Antibody mutations against a MEDS domain-containing protein

A tryptophan in a loop near the C-terminus marks the binding site on this target, a MEDS domain-containing protein from Nitrososphaeria. Nearby lie a largely hydrophobic strand and helices bearing both aliphatic and charged side chains. The binder is an antibody Fv. Plausible as they may be, all structures and binding effects described here are computed, not measured.

Target sequence: MAQRLQTIEQGNHIIAVYPNNDEKFSEAFAFLKEGLRRNEVIVLTTTDLPKTEIRARMKNDWGVDVTDLESKGDIIIRTTEELYFPDRVPNIQRTMALWSTLVENCLSKGKRGIRVFGDMTAFFKNGFTKELFDYESCLEQRFDFPAIGICAYDSKDINNMTSEQIRQLQEHHNPVWMEDYQ

Starting antibody: VH: QVQLVQSGGEVKKPGASVKVSCKASGYNIDKDAVSWVRQAPGQGLEWMGWINPLVNIIKYAQKVQGRVSMTIDTHTSTANMELRSLRSDDTAVYYCAKVELWGIRYLRPFDMDVWGQGTTVTVSS VL: DVVMTQSPLSLPVTLGQPASISCRSSQSLLYSNGKGSISWFQQRPGQSPRRLIYKVSNRASGVPDRFSGSGSGTDFTLKISRVEAEDVGVYYCMQSLGLSATFGGGTKVEIK

Here is the predicted structure of the unmutated complex.
């Protein structure tokens, strides 16, 4: 599972559903590790794992000086709140500008682009479901820079969605066809 | 060979509950999903819901939402569907079906490749 | 919910002749980067349904090549190139976008 996500090409905006944090972060770290080999800026956004634990796992699993890579902007660790609603309200324009700026900066440094694992759970916990759907729709329409992203969802939150909401997510994301990469 | 064998037919009174069982063999039930479909006499197929234990997703059709529960017991390789507060229009043949899902984690549409033999549930006063 | 409308409701056919069954959805069944999410099932008299076609046009294992599926968007078709006596039964289309399924009302195929 994680190995096939590692080979997904830039431009893809993927939804993934996880039943628990162990599976979510196992895939997240495997997916993001490939960014080291591919010369990409690595971005992890989540509220469900403390930043200190994220850094420890990156150090242990990847064998890198995480603090050094963060200081260079090669690894970016944020909570979901810090990235998507820093003023306690989602701001789609700000978030899209952030992605554009990160891509411009990474290209100027000779990186291939950005590799993002974005944990969307905090949107549901803070009652920003509508804003999340607006963001997901907008992101696809503007995902024309060198980036690859996984938007991670908790299965509990998928279970609480209507079929129309799920169809809306399906409409705006590239499906991951793991059979297609065999 | 993949098989789904369902529990025997039942006669129930309005207001009661029914539990239809579906035993899987020839595949690992905890890695695939099970869908439930019913067919009233002389009528077409009506989807009731499905459960995917791999990612803990459960979806119920709106018409039966609140009255239905679906579970999978991995120890016995058995899927169960319970329908409560039965009404006469719940009289139907109830089918379980294996959902051919790989990668449901990525919100792919599902399908139904192997069907059980059906369980007749009759609700009469 | 997505409504699936089949036509005709009853389809008498002559052995050896082609048959065509139409299914129309109330909403588009395409999704980004993907194929449609329509399947076709056959239910012979007194039997459980069997899958014939999945992902619009893929034949299930053991399904004869006289069965074919096509279409996109809201309009889908199941064709039987040469009807055989064993093809008698009711045919259903199904969609499953939004992780919830709806079936068409069925088309009864009979030999005249």
């Amino acid at each position: 599972m994680a190995q096939r996500l590692q080979t997904i090409e830039q431009g893809n905006h993927i939804i993934a559903v996880y039943p628990n944090n162990d599976e979510k972060f196992s895939e997240a770290f495997a997916f993001l590790k490939e960014g080291l080999r591919r010369n990409e800026v690595i971005v992890l956004t989540t509220t469900d794992l403390p930043k200190t634990e994220i850094r420890a796992r990156m150090k242990n699993d990847w064998g890198v000086d995480v603090t050094d890579l963060e200081s260079k902007g090669d690894i970016i660790i944020r909570t979901t709140e810090e990235l998507y609603f820093p003023d306690r309200v989602p701001n789609i324009q700000r978030t899209m500008a952030l992605w554009s700026t990160l891509v411009e900066n990474c290209l100027s440094k000779g990186k291939r682009g950005i590799r993002v694992f974005g944990d969307m759970t905090a949107f549901f916990k803070n009652g920003f479901t509508k804003e999340l759907f607006d963001y997901e729709s907008c992101l696809e329409q503007r995902f024309d820079f060198p980036a690859i992203g996984i938007c991670a969802y908790d299965s509990k939150d998928i279970n609480n969605m209507t079929s129309e909401q799920i169809r809306q997510l399906q409409e705006h994301h590239n499906p991951v066809w793991m059979e297609d990469y065999q | 060979q993949v098989q789904l064998v369902q529990s025997g037919g039942e006669v129930k009174k309005p207001g009661a509950s029914v539990k239809v069982s579906c035993k899987a063999s020839g595949y690992n039930i905890d890695k695939d999903a099970v869908s439930w479909v019913r067919q009233a006499p002389g009528q077409g197929l009506e989807w009731m819901g499905w459960i995917n234990p791999l990612v803990n997703i459960i979806k119920y059709a709106q018409k039966v939402q609140g009255r239905v529960s679906m579970t999978i017991d991995t120890h016995t390789s058995t899927a169960n569907m319970e329908l409560r507060s039965l009404r006469s229009d719940d009289t139907a043949v109830y089918y379980c079906a294996k959902v051919e899902l790989w990668g449901i984690r990525y919100l792919r549409p599902f399908d139904m490749d192997v069907w059980g033999q059906g369980t007749t549930v009759t609700v009469s006063s | 919910d997505v409504v699936m409308t089949q036509s005709p409701l009853s389809l008498p056919v002559t052995l050896g002749q082609p048959a065509s069954i139409s299914c129309r959805s109330s909403q588009s069944l395409l999704y980004s980067n993907g194929k449609g999410s329509i399947s076709w099932f056959q239910q012979r008299p007194g039997q459980s349904p069997r899958r014939l076609i999945y992902k619009v046009s893929n034949r299930a294992s053991g399904v004869p090549d006289r069965f074919s599926g096509s279409g996109s968007g809201t309009d889908f078709t199941l064709k039987i190139s040469r009807v055989e006596a064993e093809d008698v039964g009711v045919y259903y289309c199904m969609q499953s976008l939004g992780l919830s399924a709806t079936f068409g009302g069925g088309t009864k195929v009979e030999i005249k």

Numbering runs sequentially along each chain and follows no antibody scheme. Antibody residues are labelled heavy or light, and unlabelled residues belong to the target. At the start, heavy CDR-H3 lies against the strand around Val17, heavy CDR-H2 meets the helix around Asn159, and the light chain covers Arg167, Gln170 and Trp177. Each mutant is made from the parent sequence, meaning the best design so far.

As a variant of the parent sequence, heavy Tyr106→Glu/light Gly98→Leu is predicted to be a far weaker binder. Heavy Tyr106 rests among Met1, Leu5, Ala16, Val176 and Met178, while the backbone of light Gly98 hydrogen-bonds to Gln170. The mutant cannot be placed reliably, so its contacts are unknown. A charge in a hydrophobic patch and added bulk at a close backbone contact are both plausible causes.

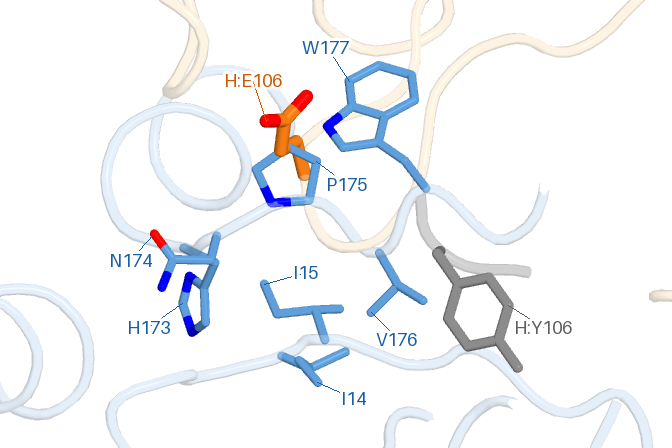
Heavy Tyr106→Glu is laid onto the parent's pose near Ile15, Val176 and Trp177, with the old side chain gray, the new one orange and target residues blue. Only one of the repeated predictions is pictured each time, with dashes for its possible hydrogen bonds; only those that persist from model to model count as bonds in the text.

If heavy Trp102→Glu/heavy Arg108→Asn is made, binding is predicted to be better. Heavy Glu102 touches Met178, as the tryptophan does. Heavy Asn108 gives up a salt bridge to Glu179 but stays against Trp177, reaches Pro175 and hydrogen-bonds to the backbone of Val176. A short amide may suit this loop's backbone better than a long cation, though either mutation could supply the gain. Both are carried forward.

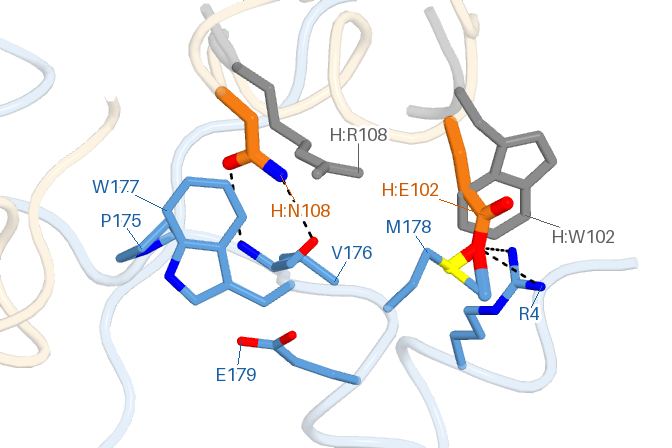
Heavy Arg108→Asn/heavy Trp102→Glu is shown with the target stretch from Pro175 to Glu179.

The expected effect of heavy Asp32→His/heavy Ala33→Gly/heavy Leu54→Lys is that binding gets stronger. Heavy positions 32 and 33 have no lasting target contact before or after, and heavy Lys54 only grazes Pro19, where the leucine grazes Pro19 and Glu23. Nearby, heavy Ile57 trades Val17 for Ser155 and Ile158. The mutated residues' own contacts do not explain the gain, which may come from how the loops settle. All three join the parent sequence.

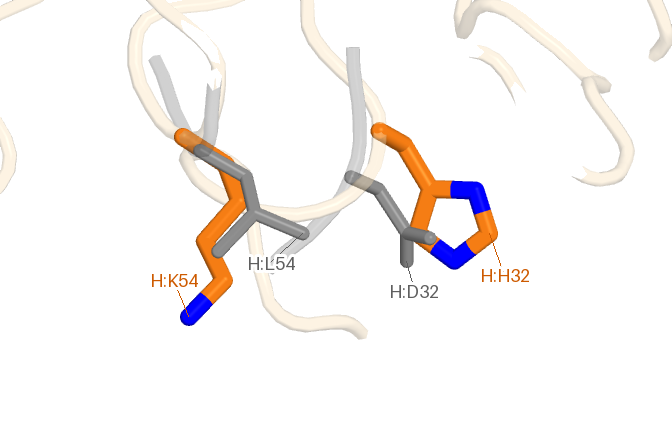
Heavy Leu54→Lys/heavy Asp32→His is shown with no target residue near enough to draw.

Predicted binding with heavy Arg105→Ala/light Tyr31→Asp worsens. Heavy Arg105 pairs backbone to backbone with Val17, lies along Val17 and Tyr18, and forms a salt bridge with Glu23, whereas alanine merely brushes the strand. Light Asp31 keeps Pro175 but loses the tyrosine's hydrogen bond to Gln170 and its contact with Trp177. Heavy Ile57 also leaves Ser155 and Ile158. Both mutations remove interface, so neither takes the blame alone.

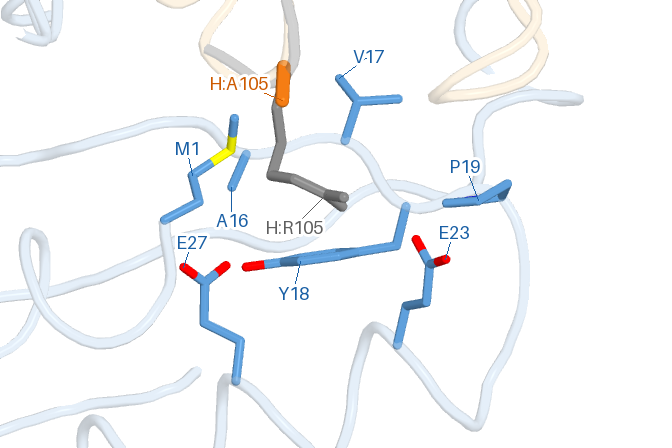
Heavy Arg105→Ala is shown with Val17, Tyr18 and Glu23.

Judged against the parent sequence, heavy Glu102→Asp/heavy Arg105→His confers essentially no change in predicted binding. Heavy His105 retains the backbone pairing with Val17 while losing the arginine's packing and salt bridge. Heavy Asp102, like the glutamate in this parent, sits against Trp177 near the negative Glu179, and it adds contact with Met178 and a hydrogen bond to that residue's backbone. Either the Glu23 salt bridge is dispensable or these gains offset its loss. The parent sequence is kept.

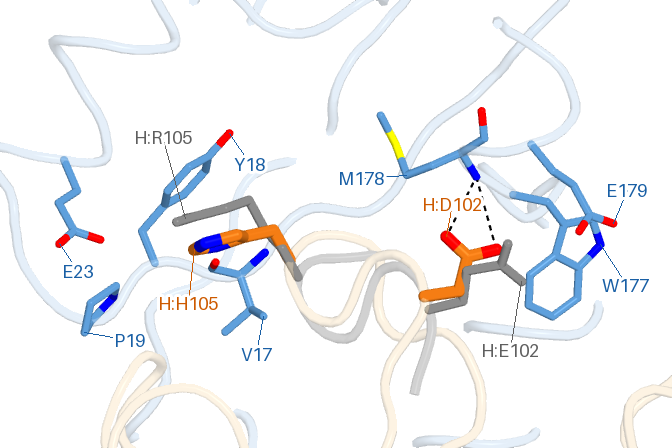
Heavy Arg105→His/heavy Glu102→Asp is shown with Val17, Glu23, Trp177 and Met178.

As a variant of the parent sequence, light Ser32→Gly/light Ile38→Leu is predicted to be a stronger binder. Light Gly32 loses the serine's hydrogen bond to Gln141 and only skims Pro175, while light position 38 has no stable target contact in either form. The gains appear at neighbouring residues: light Gln27 leans on Arg167, the backbone of light Ser28 hydrogen-bonds to it, and light Tyr31 rests against Gln170. The pair may let light CDR-L1 seat more closely, and both mutations are carried forward.

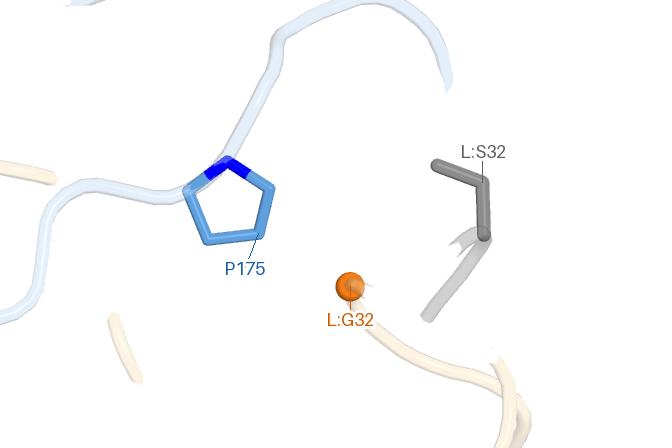
Light Ser32→Gly is shown beside Pro175, with the old binder laid onto the new pose.

If heavy Ile57→Pro/heavy Gly103→Ile is made, binding is expected to be much poorer. Heavy Ile57 makes a hydrophobic contact with Ile158, whereas proline scarcely reaches Asn159. Heavy Ile103 loses even the glycine's faint contact with Val176 and Met178. The backbone of light Gly98 gains a bond to Ser163, but heavy Glu102 no longer packs against Trp177, nor light Gln27 against Arg167. Adding proline and removing glycine both restrict the backbone, which may distort these loops.

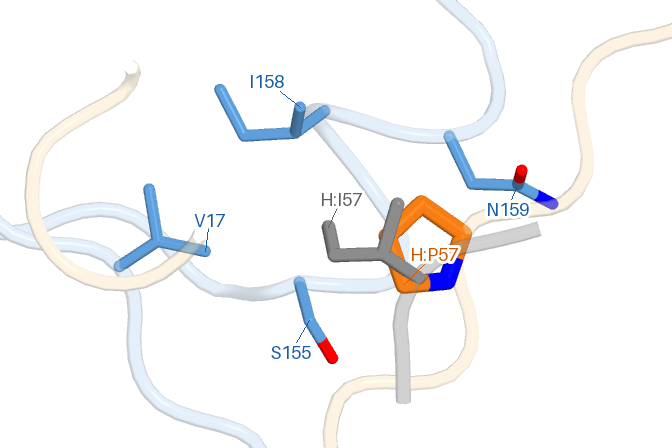
Heavy Ile57→Pro is shown with Val17, Ser155, Ile158 and Asn159.

The predicted effect of heavy Tyr106→Phe/heavy Leu107→Thr/light Leu29→Ile is that binding gets weaker. Heavy Tyr106 hydrogen-bonds to Glu27 from its hydrophobic patch, while phenylalanine, lacking the hydroxyl, holds no stable contact. Heavy Leu107 fills a pocket formed by Ile15, Val17, Ile158 and Leu169. Threonine keeps the backbone bond to Gln170 but reaches only Ile15 in that pocket, probably being too short. Light position 29 stays off the target, and a new salt bridge from light Lys55 to Glu179 does not rescue the mutant.

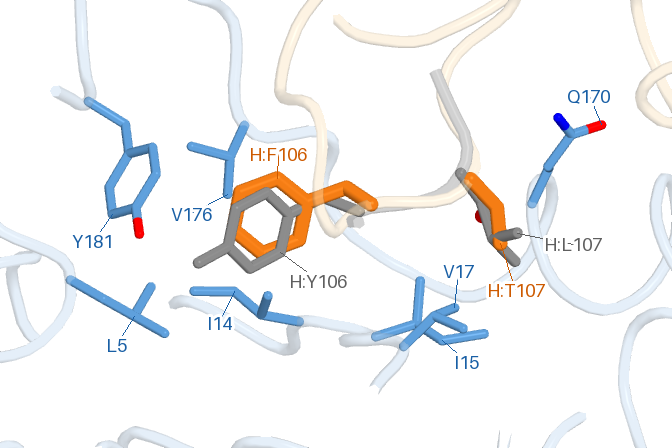
Heavy Tyr106→Phe/heavy Leu107→Thr is shown with Leu5, Ile15, Val17, Gln170 and Val176.

Binding with light Tyr31→Phe/light Gly98→Glu is expected to worsen. Light Phe31 preserves the ring's contacts with Gln170, Pro175 and Trp177. Light Glu98 meets Ser163 and Arg167 but loses the glycine's backbone bond to Gln170, and light Gln27 lets go of Arg167. The contacts point toward the new side chain at light position 98, although the mutant does not isolate it.

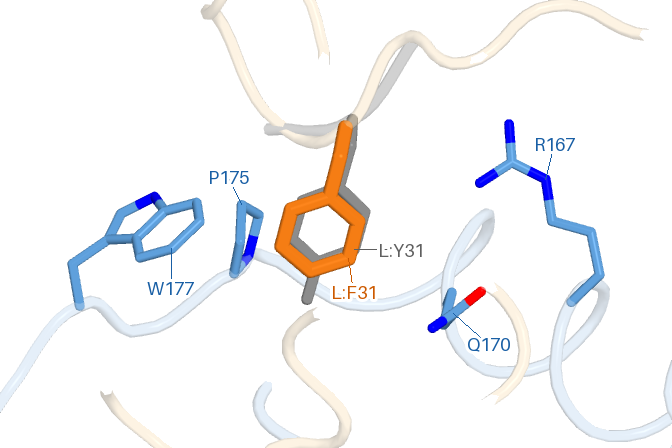
Light Tyr31→Phe is shown with Gln170, Pro175 and Trp177.

Judged against the parent sequence, heavy Glu102→Leu/heavy Leu107→Phe confers diminished predicted binding. Heavy Leu102 only brushes the loop where glutamate rests on Trp177. Heavy Phe107 keeps all the leucine's contacts and extends its packing to Ile166 and Gln170. Wider contact need not mean better fit: the ring may crowd the pocket, or the cost may lie at heavy position 102.

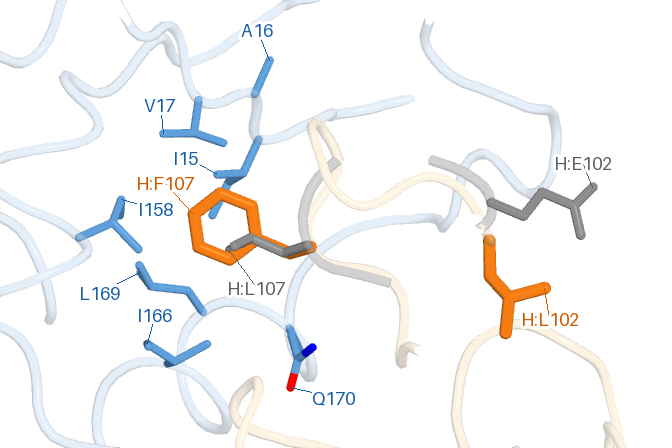
Heavy Leu107→Phe/heavy Glu102→Leu is shown with Ile15, Val17, Ile158, Ile166 and Leu169.

As a variant of the parent sequence, heavy Leu107→Gln/light Gly98→Trp is predicted to be a much weaker binder. Both original residues bond to Gln170 through their backbones, and the mutant yields no trustworthy complex for comparison. A polar amide is presumably ill suited to the aliphatic pocket, and an indole may not fit where glycine sits.

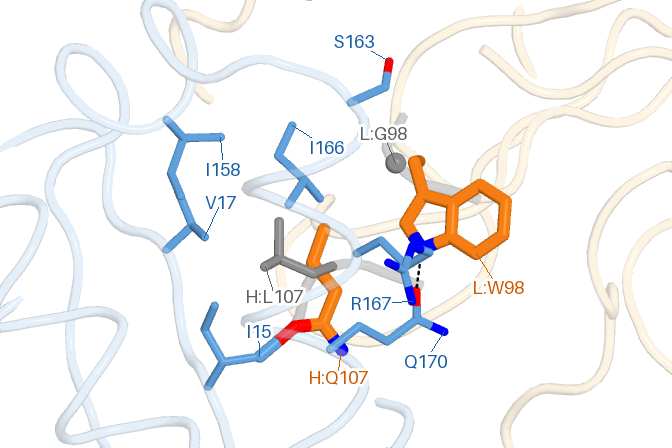
Heavy Leu107→Gln/light Gly98→Trp is shown with Ile15, Ile158, Ile166, Arg167 and Gln170.

If heavy Ile58→Pro/heavy Arg105→Gly is made, binding is predicted to be far poorer. Heavy Pro58 loses the isoleucine's backbone hydrogen bond to Asn159, perhaps because proline has no amide hydrogen. Heavy Gly105 abandons Val17, Tyr18 and Glu23 and just grazes Val176. The antibody shifts on the target, with heavy Asn56 and heavy Lys59 also releasing Asn159 and heavy Ile57 leaving Ile158. The holds on strand and helix thus give way together.

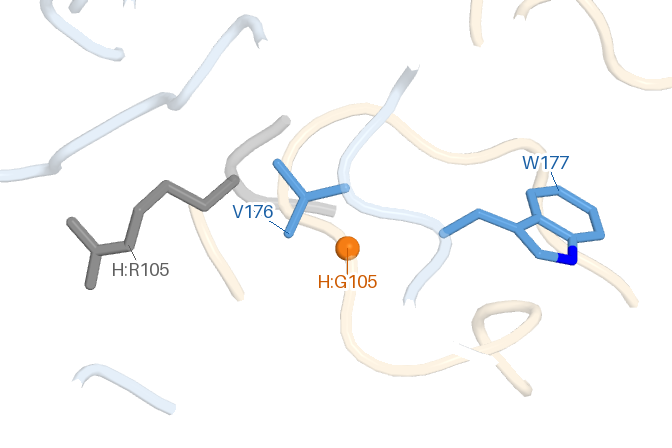
Heavy Arg105→Gly is shown near Val176 and Trp177, with the old binder laid onto the new pose.

The expected effect of heavy Leu107→His/heavy Asn108→Pro/light Gly32→Arg is that binding gets much weaker. Heavy His107 retains the backbone bond to Gln170 but none of the leucine's pocket contacts. Heavy Pro108 stays on Trp177 without the asparagine's bond to Val176. Light Arg32 forms a salt bridge with Glu140 in place of a faint contact with Pro175, and the antibody changes position. That peripheral charge pair seems a poor exchange for a well-seated heavy CDR-H3.

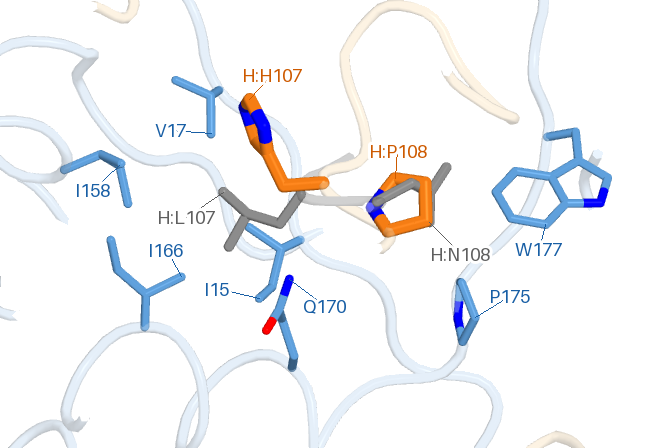
Heavy Leu107→His/heavy Asn108→Pro is shown with Ile15, Val17, Gln170 and Trp177.

Predicted binding with heavy Arg105→Lys/heavy Leu107→Phe/light Gln95→Lys worsens sharply. Heavy Lys105 keeps the backbone pairing with Val17, but loses the packing along Val17 and Tyr18 and bridges to Glu27 instead of Glu23. Heavy Phe107 again spreads to Ile166 and Gln170. Light Lys95 skims Ser163, where glutamine has no steady contact, and light Ser28 loses its bond to Arg167. Conserving charge and hydrophobicity at the heavy positions is not enough in this combination.

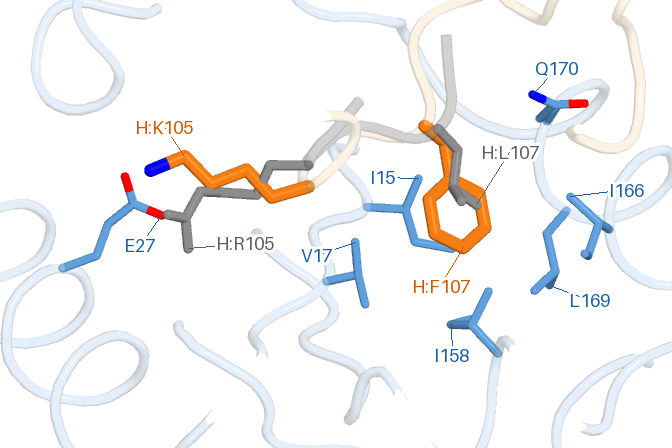
Heavy Leu107→Phe/heavy Arg105→Lys is shown with Val17, Glu27, Ile158 and Leu169.

Judged against the parent sequence, light Ser28→Ile/light Tyr31→Phe/light Gly98→Arg confers greatly diminished predicted binding. Light Arg98 keeps the backbone bond to Gln170, lies along the helix and gains a salt bridge with Glu164, but it brings positive charge close to Arg167. Light Gln27, light Ile28 and light Leu97 all lose their hold on that arginine, and light Phe31 retains only Pro175. Crowding and repulsion around Arg167 may outweigh the new salt bridge.

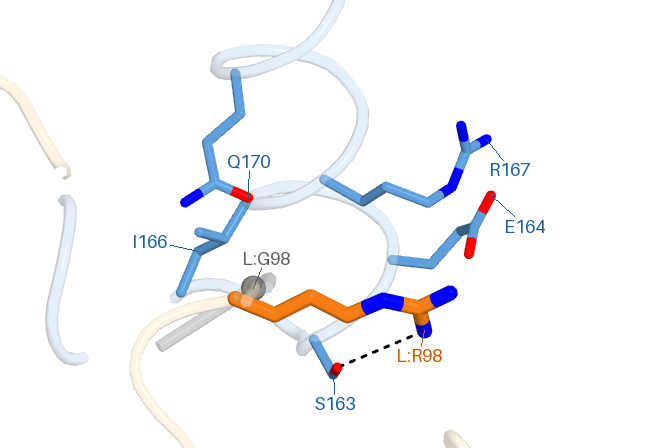
Light Gly98→Arg is shown with Ser163, Glu164, Ile166, Arg167 and Gln170.

As a variant of the parent sequence, heavy Gly103→Ile/light Leu97→Tyr is expected to be a weaker binder. Light Tyr97 lies against Arg167 as the leucine does, and heavy position 103 remains only faintly in touch with Met178. Heavy Glu102 loses Trp177, while light CDR-L1 gains contacts with Gln141 and Pro175. These changes do not clearly explain the result, though the Trp177 contact also disappears in the earlier heavy Ile103 mutant.

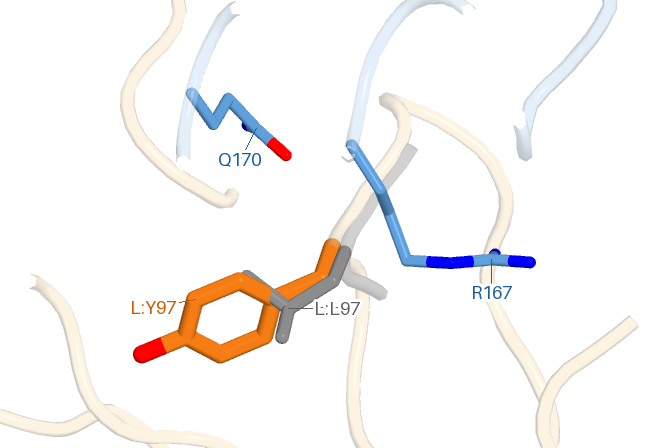
Light Leu97→Tyr is shown with Arg167 and Gln170.

If heavy Val55→Met/heavy Asn56→Met is made, binding is predicted to be comparable. Heavy Met55 reaches Val17 and Pro19 and bonds through its backbone to Ser155, where valine makes only glancing contact. Heavy Met56 keeps Pro19 and the backbone bond to Asn159 but drops the one to Ser155, and heavy Arg105 loses its packing against Val17. Contacts appear to be redistributed without net gain, and the parent sequence is kept.

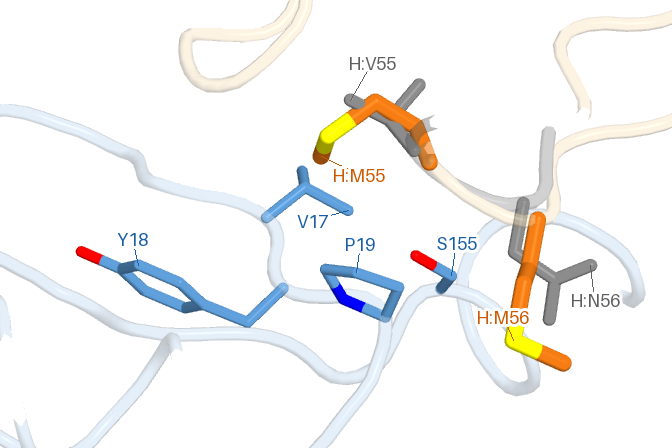
Heavy Val55→Met/heavy Asn56→Met is shown with Val17, Tyr18, Pro19 and Ser155.

The best design carries Asp32→His/Ala33→Gly/Leu54→Lys/Trp102→Glu/Arg108→Asn on the heavy chain and Ser32→Gly/Ile38→Leu on the light chain. It is predicted to bind far better than the starting antibody, and its interface is modelled with confidence.

Final antibody: VH: QVQLVQSGGEVKKPGASVKVSCKASGYNIDKHGVSWVRQAPGQGLEWMGWINPKVNIIKYAQKVQGRVSMTIDTHTSTANMELRSLRSDDTAVYYCAKVELEGIRYLNPFDMDVWGQGTTVTVSS VL: DVVMTQSPLSLPVTLGQPASISCRSSQSLLYGNGKGSLSWFQQRPGQSPRRLIYKVSNRASGVPDRFSGSGSGTDFTLKISRVEAEDVGVYYCMQSLGLSATFGGGTKVEIK

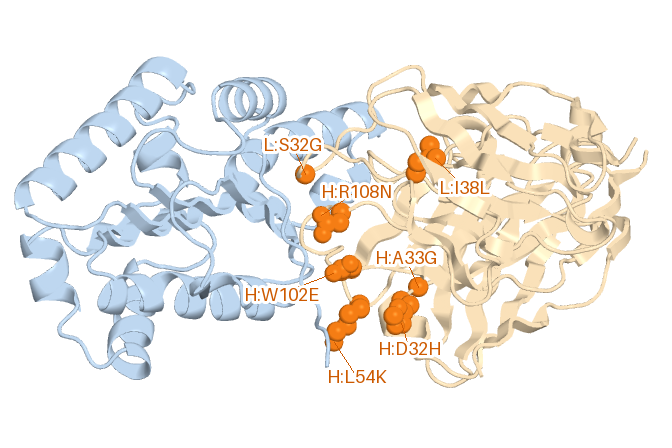
The whole final complex is shown with the target pale blue, the antibody pale orange and the side chains that differ from the start as orange spheres.

The predictions favor a binder centred on heavy CDR-H3, although every mutant combines changes and so each preference is an inference. Heavy position 107 wants a medium aliphatic side chain, leucine, for the pocket of Ile15, Val17, Ile158 and Leu169. Heavy position 106 wants tyrosine, with its ring in the hydrophobic patch and its hydroxyl available to Glu27. Heavy position 105 should pair with the backbone of Val17, as arginine does; histidine is tolerated alongside heavy Asp102. Along the Trp177 loop, heavy Asn108 together with an acidic heavy residue 102 is favored.

Around that core, the predictions favor a heavy CDR-H2 backbone free to bond with Asn159, with heavy Ile57 against Ile158 and some latitude at heavy positions 55 and 56. On the light chain they favor light Tyr31 across Gln170, Pro175 and Trp177, light Gly32 paired with light Leu38, and undisturbed contacts from light Gln27, light Ser28 and light Leu97 to Arg167. They argue against prolines in the contacting heavy loops, polar or aromatic replacements for heavy Leu107, truncation of heavy Arg105, and bulky or charged replacements for light Gly98, and they favor keeping glycine at heavy position 103. A new salt bridge at the rim is not predicted to make up for disturbing these central contacts.